# Designing an antibody Fv against a DUF1858 domain-containing protein

The site on this DUF1858 domain-containing protein from Anaerolineales poses a problem of mixed chemistry. Greasy rings on short helices lie beside acidic and basic side chains and the backbone of loops, so a binder must cover the former without leaving polar groups buried and unpaired.

Target sequence, possibly one domain of the protein: MIQPTITSEMTVFDVLDQVPGAIELFQQHGVNPTGECAFFTRQIRLKDTPERCHVVDLDKLILKLNVAIHEKDVADK

Starting Fv: VH: QVQLKESGPGLVAPSQSLSITCTVSGFSLSSSTMSWIRQPPGKGLEWLGVISGSGFIIYNSAFLSRLSISKDNSKSQVFLKMNSLQTDDTAIYYCVRPGGTSLGVWGAGTTVTVSS VL: DVLMTQTPLSLPVSLGDQASISCRSSQSLLYVRGIYLLEWYLQKPGQSPQLLIYKASNRASGVPDRFSGSGSGTDFTLKINRVEAEDLGLYYCFQSAHPPFTFGGGTKLEIK

This is the structural model for those sequences.
Amino acid sequence: MIQPTITSEMTVFDVLDQVPGAIELFQQHGVNPTGECAFFTRQIRLKDTPERCHVVDLDKLILKLNVAIHEKDVADK
Amino acid sequence: QVQLKESGPGLVAPSQSLSITCTVSGFSLSSSTMSWIRQPPGKGLEWLGVISGSGFIIYNSAFLSRLSISKDNSKSQVFLKMNSLQTDDTAIYYCVRPGGTSLGVWGAGTTVTVSS
Amino acid sequence: DVLMTQTPLSLPVSLGDQASISCRSSQSLLYVRGIYLLEWYLQKPGQSPQLLIYKASNRASGVPDRFSGSGSGTDFTLKINRVEAEDLGLYYCFQSAHPPFTFGGGTKLEIK
């Protein structure tokens, strides 16, 4: 399989900018990226969010983010 | 009730270091972001830096070489240290607990004067 | 660094006047999904600053509805419909969209 579009090396801000519904997906995983964590989203990568932003189940979050961006790609045709 | 109290040295000679302690109550530092801001006399506000509940720090780049922010969660204290003070570092220094993306609750501030 | 330019520096008014304060940034303050990380603060004499408006247009808890914020991109405005004596003081805009976070230079709202 081709590498997923959203990887753990991306910053939280880049994910929020690219993925439709990402704010809600982060909220389902324990963090509001438009709240207090917004100070740090340009600095923190997804892989660091369990420690830095208390994200729960990061692997599942990344899967959901990749599903969401794929659905956008299909819809844009 | 959320409370923030800064305690600092008052008067400091040029070229020496500043240490300020912010003591908080009514919330846990391990789950809250804290920011430091200063206000020189008769002038505007200047953001110095921010520390997350987990201890991640962003500094204002203008102060990066001489500014240090740290905390002790068990003592409910946040610390500001600034080296190489000059007279234009004279200011009121505030600790601030943000609310969401805002600079929410501010301490009363502590005045630091840098003078010979 | 994002430069925040406030105008005017001093705004003399009579009580009951409408007041308008401008804040312009050197870069867009857009964060995500139409959210602008721009805030307004009032500092009354001898007090710490108090939050009035967050995310460009939302009034903070306890702030009277005579205060309103508007704007997008790089151009933001705070309006006070009918100035009261308690509204006098120094007004600051603040951006938290791009570290290092920066304040405007301030606007003094004062009696004519």

Numbering is sequential along each chain, not by an antibody scheme. Binder residues are marked VH or VL. All structures and binding changes come from a computer model's assessment of predicted interfaces, not from measurement. Each mutant is built on and compared with the baseline, the best design so far.

## VH threonine 33 to asparagine and threonine 101 to histidine

VH Thr33 hydrogen-bonds to target Glu36 and lies against both it and Phe40, while VH Thr101 rests on target Gly35. The mutant is expected to be a weaker binder. VH Asn33 meets only target Phe39, and VH His101 grazes target Pro33. The pose shifts, with VL gaining contacts to target Arg42 while VH Ser54 loses target Arg52. Poorer packing at either mutated position may be responsible.

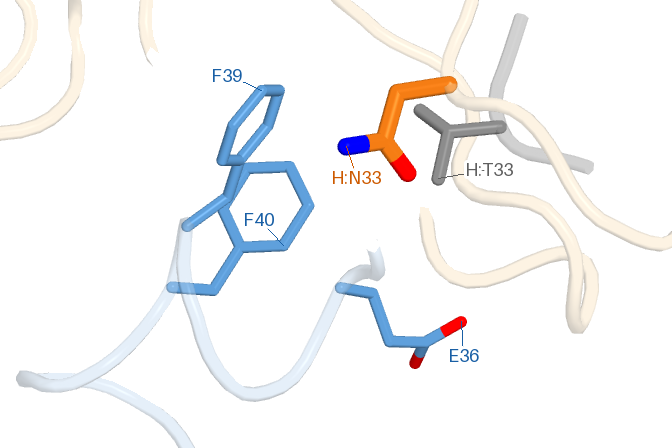
VH threonine 33 to asparagine beside target Glu36, Phe39 and Phe40, with the old side chain gray, the new one orange and target residues blue. Here and below, any dashes link polar atoms that lie close in one sampled model; the text counts only contacts that most of the models share.

## VH serine 32 to glutamate, threonine 33 to tyrosine and phenylalanine 56 to glutamate; VL proline 99 to glutamine

VH Phe56 covers target Phe40, Gln43, Ile44 and Arg52, and VH Thr33 holds target Glu36 and Phe40. VH Ser32 and VL Pro99 make only glancing contacts. Together the mutations are predicted to be very harmful, and no reliable pose emerges. Replacing a well-packed ring with a charge is one plausible cause.

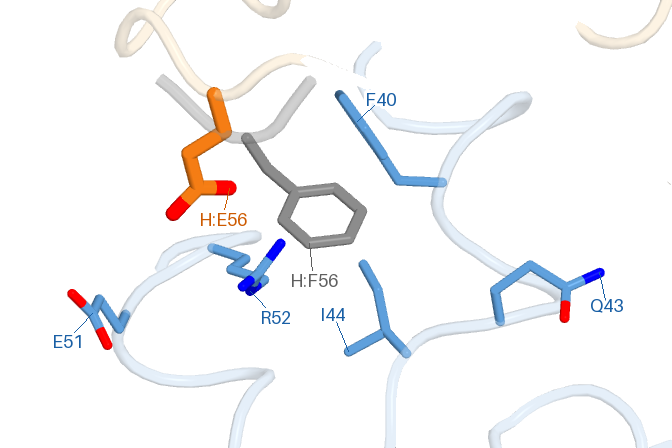
VH phenylalanine 56 to glutamate, with target Phe40, Gln43, Ile44 and Arg52.

## VH serine 102 to isoleucine; VL tyrosine 31 to aspartate

VH Ser102 just reaches target Phe39. VL Tyr31 sits against target Phe13, Thr34 and Ala38 and hydrogen-bonds to Thr41 and the Pro33 backbone. A much weaker binder is expected, and its placement is uncertain. Aspartate probably lacks the reach and surface to replace that tyrosine.

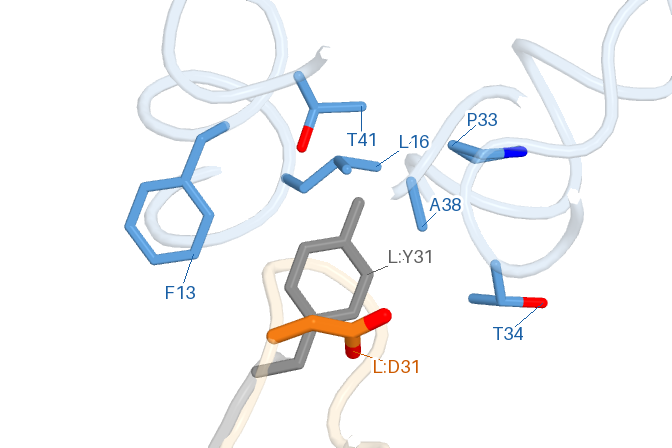
VL tyrosine 31 to aspartate, overlaid on the earlier pose near target Phe13, Pro33 and Thr41.

## VH serine 52 to tyrosine, isoleucine 58 to lysine and glycine 100 to arginine; VL alanine 97 to serine

VH Ser52 and Ile58 flank target Phe40, the latter also touching Gln43. VH Gly100 skims target Gly35, Glu36 and Phe39, and the VL Ala97 backbone hydrogen-bonds to target Arg42. This set is predicted to be severely harmful. The model cannot place the mutant with confidence, perhaps because added bulk and charge disturb the fit around target Phe40.

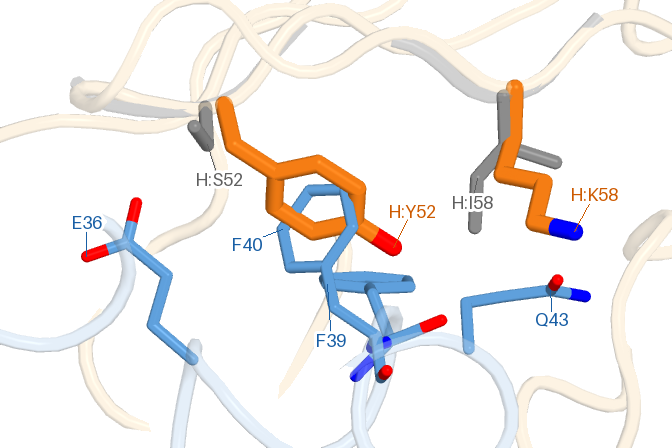
VH serine 52 to tyrosine and isoleucine 58 to lysine, overlaid on the earlier pose near target Phe40 and Gln43.

## VH threonine 33 to isoleucine and isoleucine 58 to leucine

Both original residues touch target Phe40, and VH Thr33 also hydrogen-bonds to target Glu36. The pair is predicted to be harmless, leaving the baseline in place. VH Ile33 drops the hydrogen bonds but still lies against target Glu36 and Phe40, and VH Leu58 keeps the old contacts. Shape seems to matter more than polarity at VH position 33.

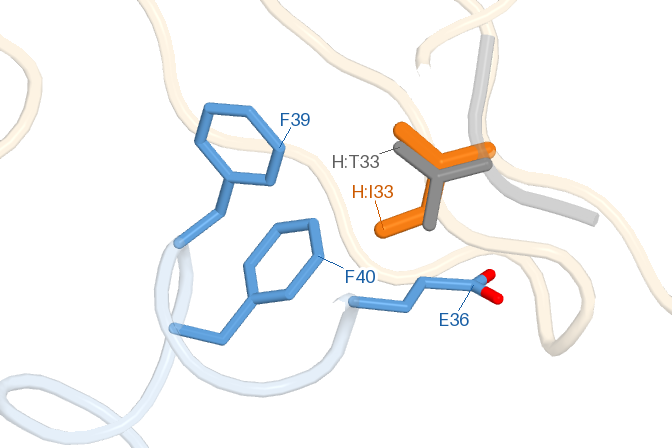
VH threonine 33 to isoleucine, with target Glu36, Phe39 and Phe40.

## VH serine 31 to histidine and phenylalanine 56 to tyrosine

VH Ser31 brushes target Glu36, while VH Phe56 lies among target Phe40, Gln43, Ile44 and Arg52. The mutant is expected to be a weaker binder and has no dependable pose. The added hydroxyl may fit poorly, though the histidine could also be responsible.

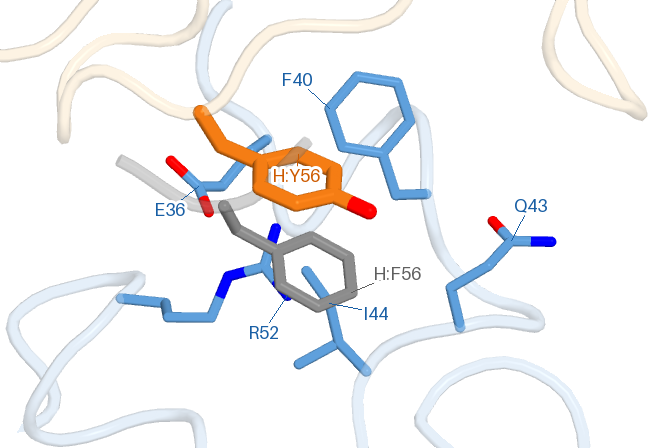
VH phenylalanine 56 to tyrosine, with target Phe40, Gln43, Ile44 and Arg52.

## VH serine 52 to tryptophan, phenylalanine 56 to aspartate, isoleucine 58 to valine and glycine 100 to methionine

The first three residues all contact target Phe40, and VH Gly100 passes near target Gly35 and Glu36. The combination is predicted to be highly harmful. Without a trustworthy pose, a reasonable guess is that tryptophan crowds target Phe40 while aspartate and valine strip away its nonpolar cover.

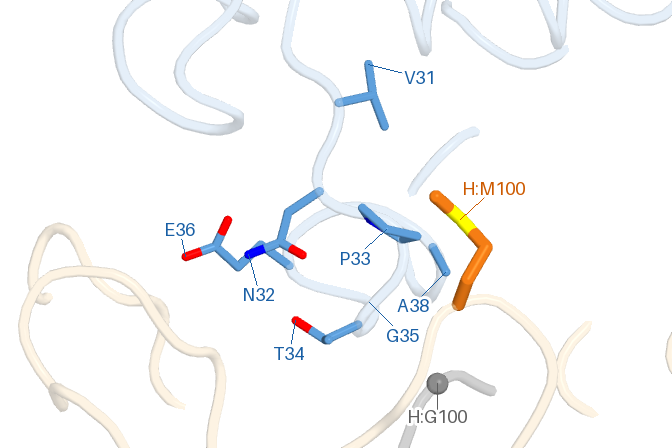
VH glycine 100 to methionine, with target Pro33, Thr34, Gly35 and Glu36.

## VH glycine 100 to isoleucine; VL histidine 98 to lysine

VH Gly100 lightly touches target Gly35, Glu36 and Phe39, and VL His98 grazes target Arg42. The mutant is expected to be a far weaker binder, with its docking unresolved. Lysine may repel the arginine, or branched isoleucine may distort the VH loop.

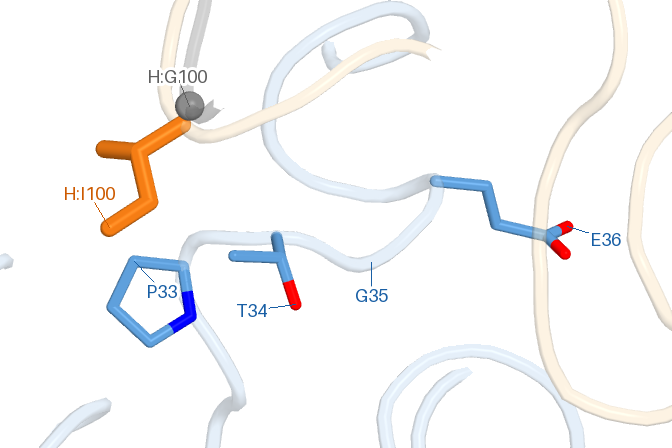
VH glycine 100 to isoleucine, with target Thr34, Gly35 and Glu36.

## VH serine 32 to glutamate; VL tyrosine 31 to phenylalanine

VH Ser32 sits at the edge of target Glu36, and VL Tyr31 hydrogen-bonds to target Pro33 and Thr41. These mutations are predicted to be very harmful, and no convincing pose results. Phenylalanine lacks the hydrogen-bonding hydroxyl, but the new glutamate could also repel target Glu36.

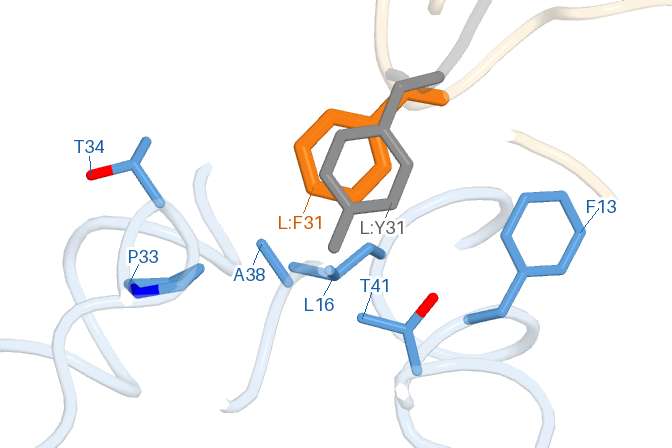
VL tyrosine 31 to phenylalanine, with target Phe13, Pro33 and Thr41.

## VH phenylalanine 56 to tyrosine, proline 98 to tryptophan, glycine 100 to arginine and serine 102 to tryptophan

VH Phe56 rests on target Phe40 and its neighbors. VH Pro98 presses on target Phe39, which VH Gly100 and Ser102 only brush. A weaker binder is expected, again without a settled pose. Three large side chains may overfill the space around target Phe39.

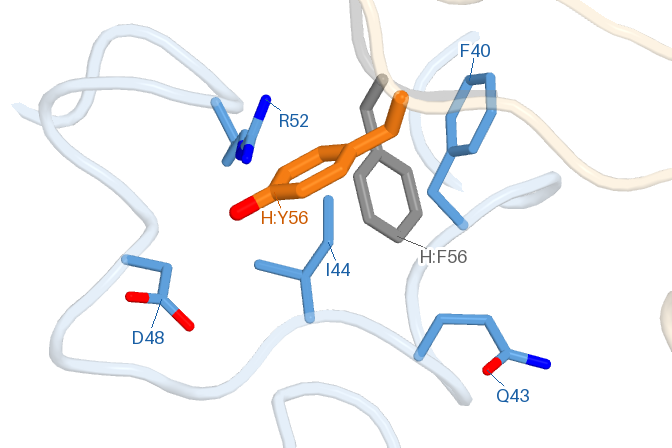
VH phenylalanine 56 to tyrosine, overlaid on the earlier pose near target Phe40, Ile44 and Arg52.

## VH serine 52 to asparagine; VL histidine 98 to tyrosine

VH Ser52 lies against target Phe40, and VL His98 hardly reaches target Arg42. The mutant is expected to be a stronger binder and becomes the baseline. VH Asn52 keeps its contact and adds a hydrogen bond to the target Arg52 backbone, while VL Tyr98 settles against target Arg42. Both could contribute, since an amide is a compact hydrogen-bond donor and aromatic rings pair well with arginine.

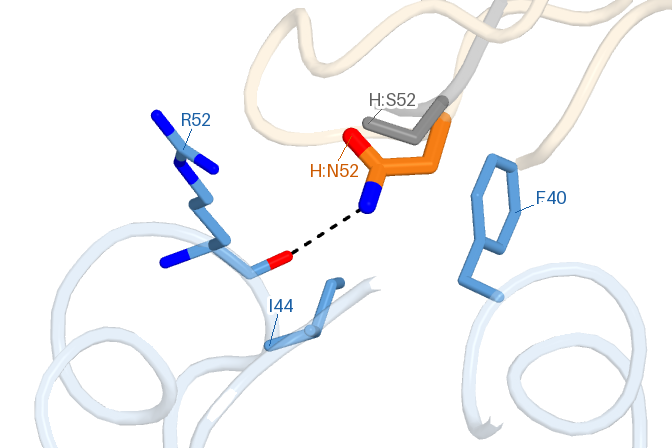
VH serine 52 to asparagine, with target Phe40, Ile44 and Arg52.

## VH threonine 33 to valine and valine 50 to isoleucine

VH Thr33 now touches target Glu36, Phe39 and Phe40, still hydrogen-bonding to the glutamate, and VH Val50 meets only target Phe40. The mutations are predicted to be helpful, and both join the baseline. VH Val33 retains contact with target Glu36 and Phe40 without hydrogen bonds, while VH Ile50 spans both phenylalanines. Better nonpolar cover of the two rings is the likely gain.

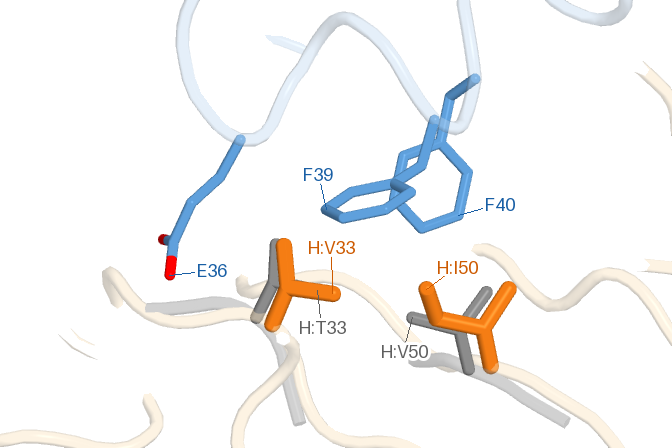
VH threonine 33 to valine and valine 50 to isoleucine, with target Glu36, Phe39 and Phe40.

## VH valine 33 to methionine and isoleucine 58 to leucine

VH Val33 contacts target Glu36 and Phe40, and VH Ile58 contacts target Phe40 and Gln43. This pair is predicted to be harmful. VH Met33 also reaches target Phe39, and VH Leu58 keeps the same partners. Although the VH Gly100 backbone gains a hydrogen bond to target Thr34, VL Tyr31 loses target Pro33, Thr34 and Ala38. Leucine appeared in the harmless pair earlier, so the longer methionine is the likelier cause.

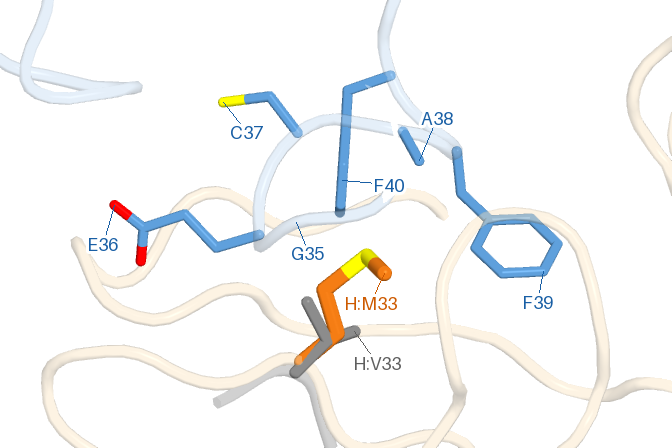
VH valine 33 to methionine, with target Glu36, Phe39 and Phe40.

## VH valine 33 to leucine, proline 98 to glycine and threonine 101 to serine; VL valine 32 to isoleucine

In VH, Val33 touches target Glu36 and Phe40, Pro98 target Phe39, and Thr101 target Gly35. VL Val32 rests on target Phe13 and Leu16. The mutant is expected to be a weaker binder. VH Leu33 adds target Phe39, VL Ile32 adds target Ile23 and Thr34, and VH Ser101 stays on target Gly35. VH Gly98 makes no lasting contact, and losing proline's packing and rigidity may outweigh the additions.

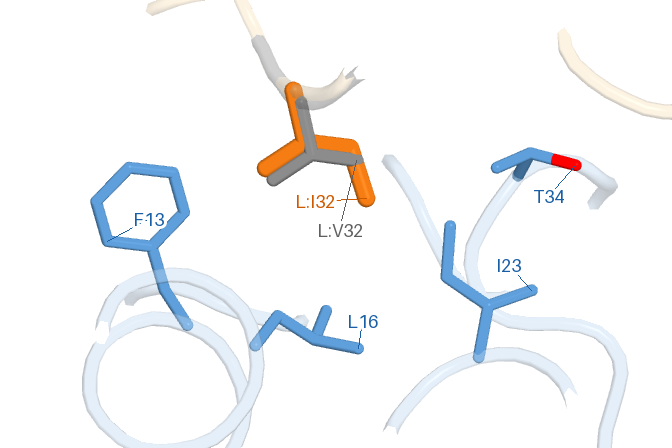
VL valine 32 to isoleucine, with target Phe13, Leu16, Ile23 and Thr34.

## VH serine 31 to aspartate; VL leucine 30 to glutamate

VH Ser31 and VL Leu30 graze target Glu36 and Arg42, respectively. Changing them is predicted to be harmful. VH Asp31 remains peripheral, and VL Glu30 forms no stable contact. VL Arg33 loses target Ile23 and its salt bridge to Glu24, and VL Val32 loses target Phe13, suggesting that their loop has been disturbed.

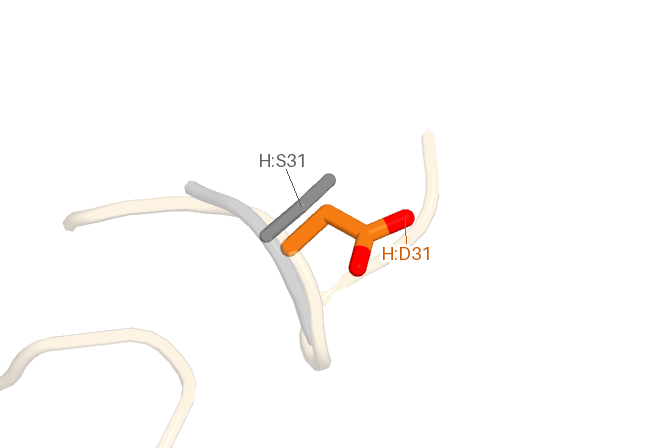
VH serine 31 to aspartate, with no target residue near enough to draw.

## VH isoleucine 51 to phenylalanine, glycine 99 to glutamine, glycine 100 to aspartate and serine 102 to alanine

VH Ile51 skims target Phe40 and VH Gly100 skims target Phe39, while the other two have no consistent partner. The mutant is expected to be a stronger binder, and all four mutations enter the baseline. The new residues make only faint contacts, including VH Asp100 along target Thr34, Gly35, Glu36 and Phe39. These do not explain the gain, which might come from loop shape.

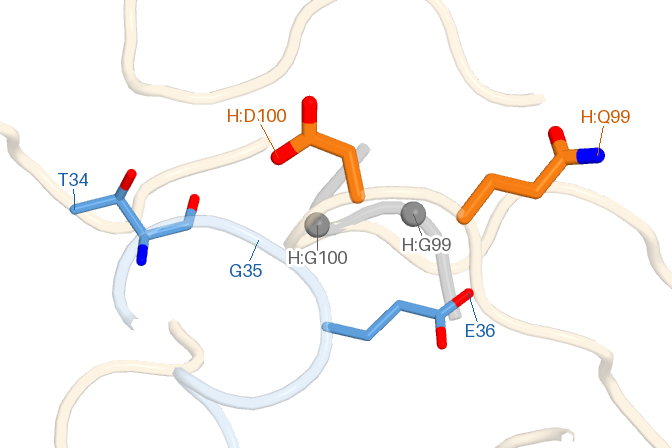
VH glycine 100 to aspartate and glycine 99 to glutamine near target Thr34, Gly35 and Glu36, with the old binder overlaid on the new pose.

## VH proline 98 to glutamate; VL serine 96 to asparagine

Both original residues lie against target Phe39. The mutations are predicted to be severely harmful. Both replacements still touch that ring, but VH Glu98 brings its charge close to target Glu36, and VL Val32 loses target Phe13. Repulsion between the glutamates probably contributes.

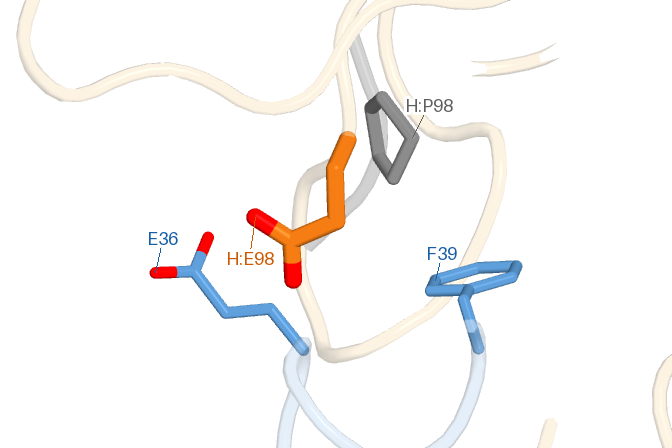
VH proline 98 to glutamate, with target Glu36 and Phe39.

## The resulting design

The best design carries VH Val33, Ile50, Phe51, Asn52, Gln99, Asp100 and Ala102, plus VL Tyr98. It is expected to be a much stronger binder than the starting Fv, with moderate confidence in its modelled interface.

Final Fv: VH: QVQLKESGPGLVAPSQSLSITCTVSGFSLSSSVMSWIRQPPGKGLEWLGIFNGSGFIIYNSAFLSRLSISKDNSKSQVFLKMNSLQTDDTAIYYCVRPQDTALGVWGAGTTVTVSS VL: DVLMTQTPLSLPVSLGDQASISCRSSQSLLYVRGIYLLEWYLQKPGQSPQLLIYKASNRASGVPDRFSGSGSGTDFTLKINRVEAEDLGLYYCFQSAYPPFTFGGGTKLEIK

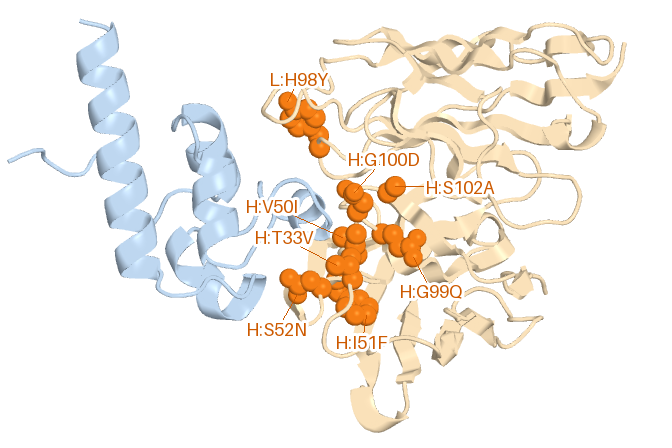
The final complex, with the target pale blue, the binder pale orange and side chains that differ from the start as orange spheres.

## What the target wants

The predictions favor snug, mostly nonpolar cover for target Phe39 and Phe40. In VH, that means a compact, beta-branched residue such as valine at 33, isoleucine at 50, phenylalanine at 56, isoleucine or leucine at 58 and proline at 98. VL Ser96 and Phe101 also border target Phe39.

Around this core, the favored designs use VH Asn52 and Ser54 to hydrogen-bond to the target Arg52 backbone, and VL Tyr98 to lie against and hydrogen-bond to target Arg42. VL Tyr31 supplies both ring and hydroxyl between target Phe13, Pro33 and Thr41, supported by nonpolar VL Val32 and the salt bridge from VL Arg33 to target Glu24.

The predictions discourage large rings at VH 52, longer side chains at VH 33, acids at VH 32, 56 or 98, and replacing VL Tyr31. At VH 100, aspartate is accepted, whereas arginine, methionine and isoleucine appear only in mutants predicted to be weaker. Every mutant combines several mutations, so these preferences for individual positions remain inferences.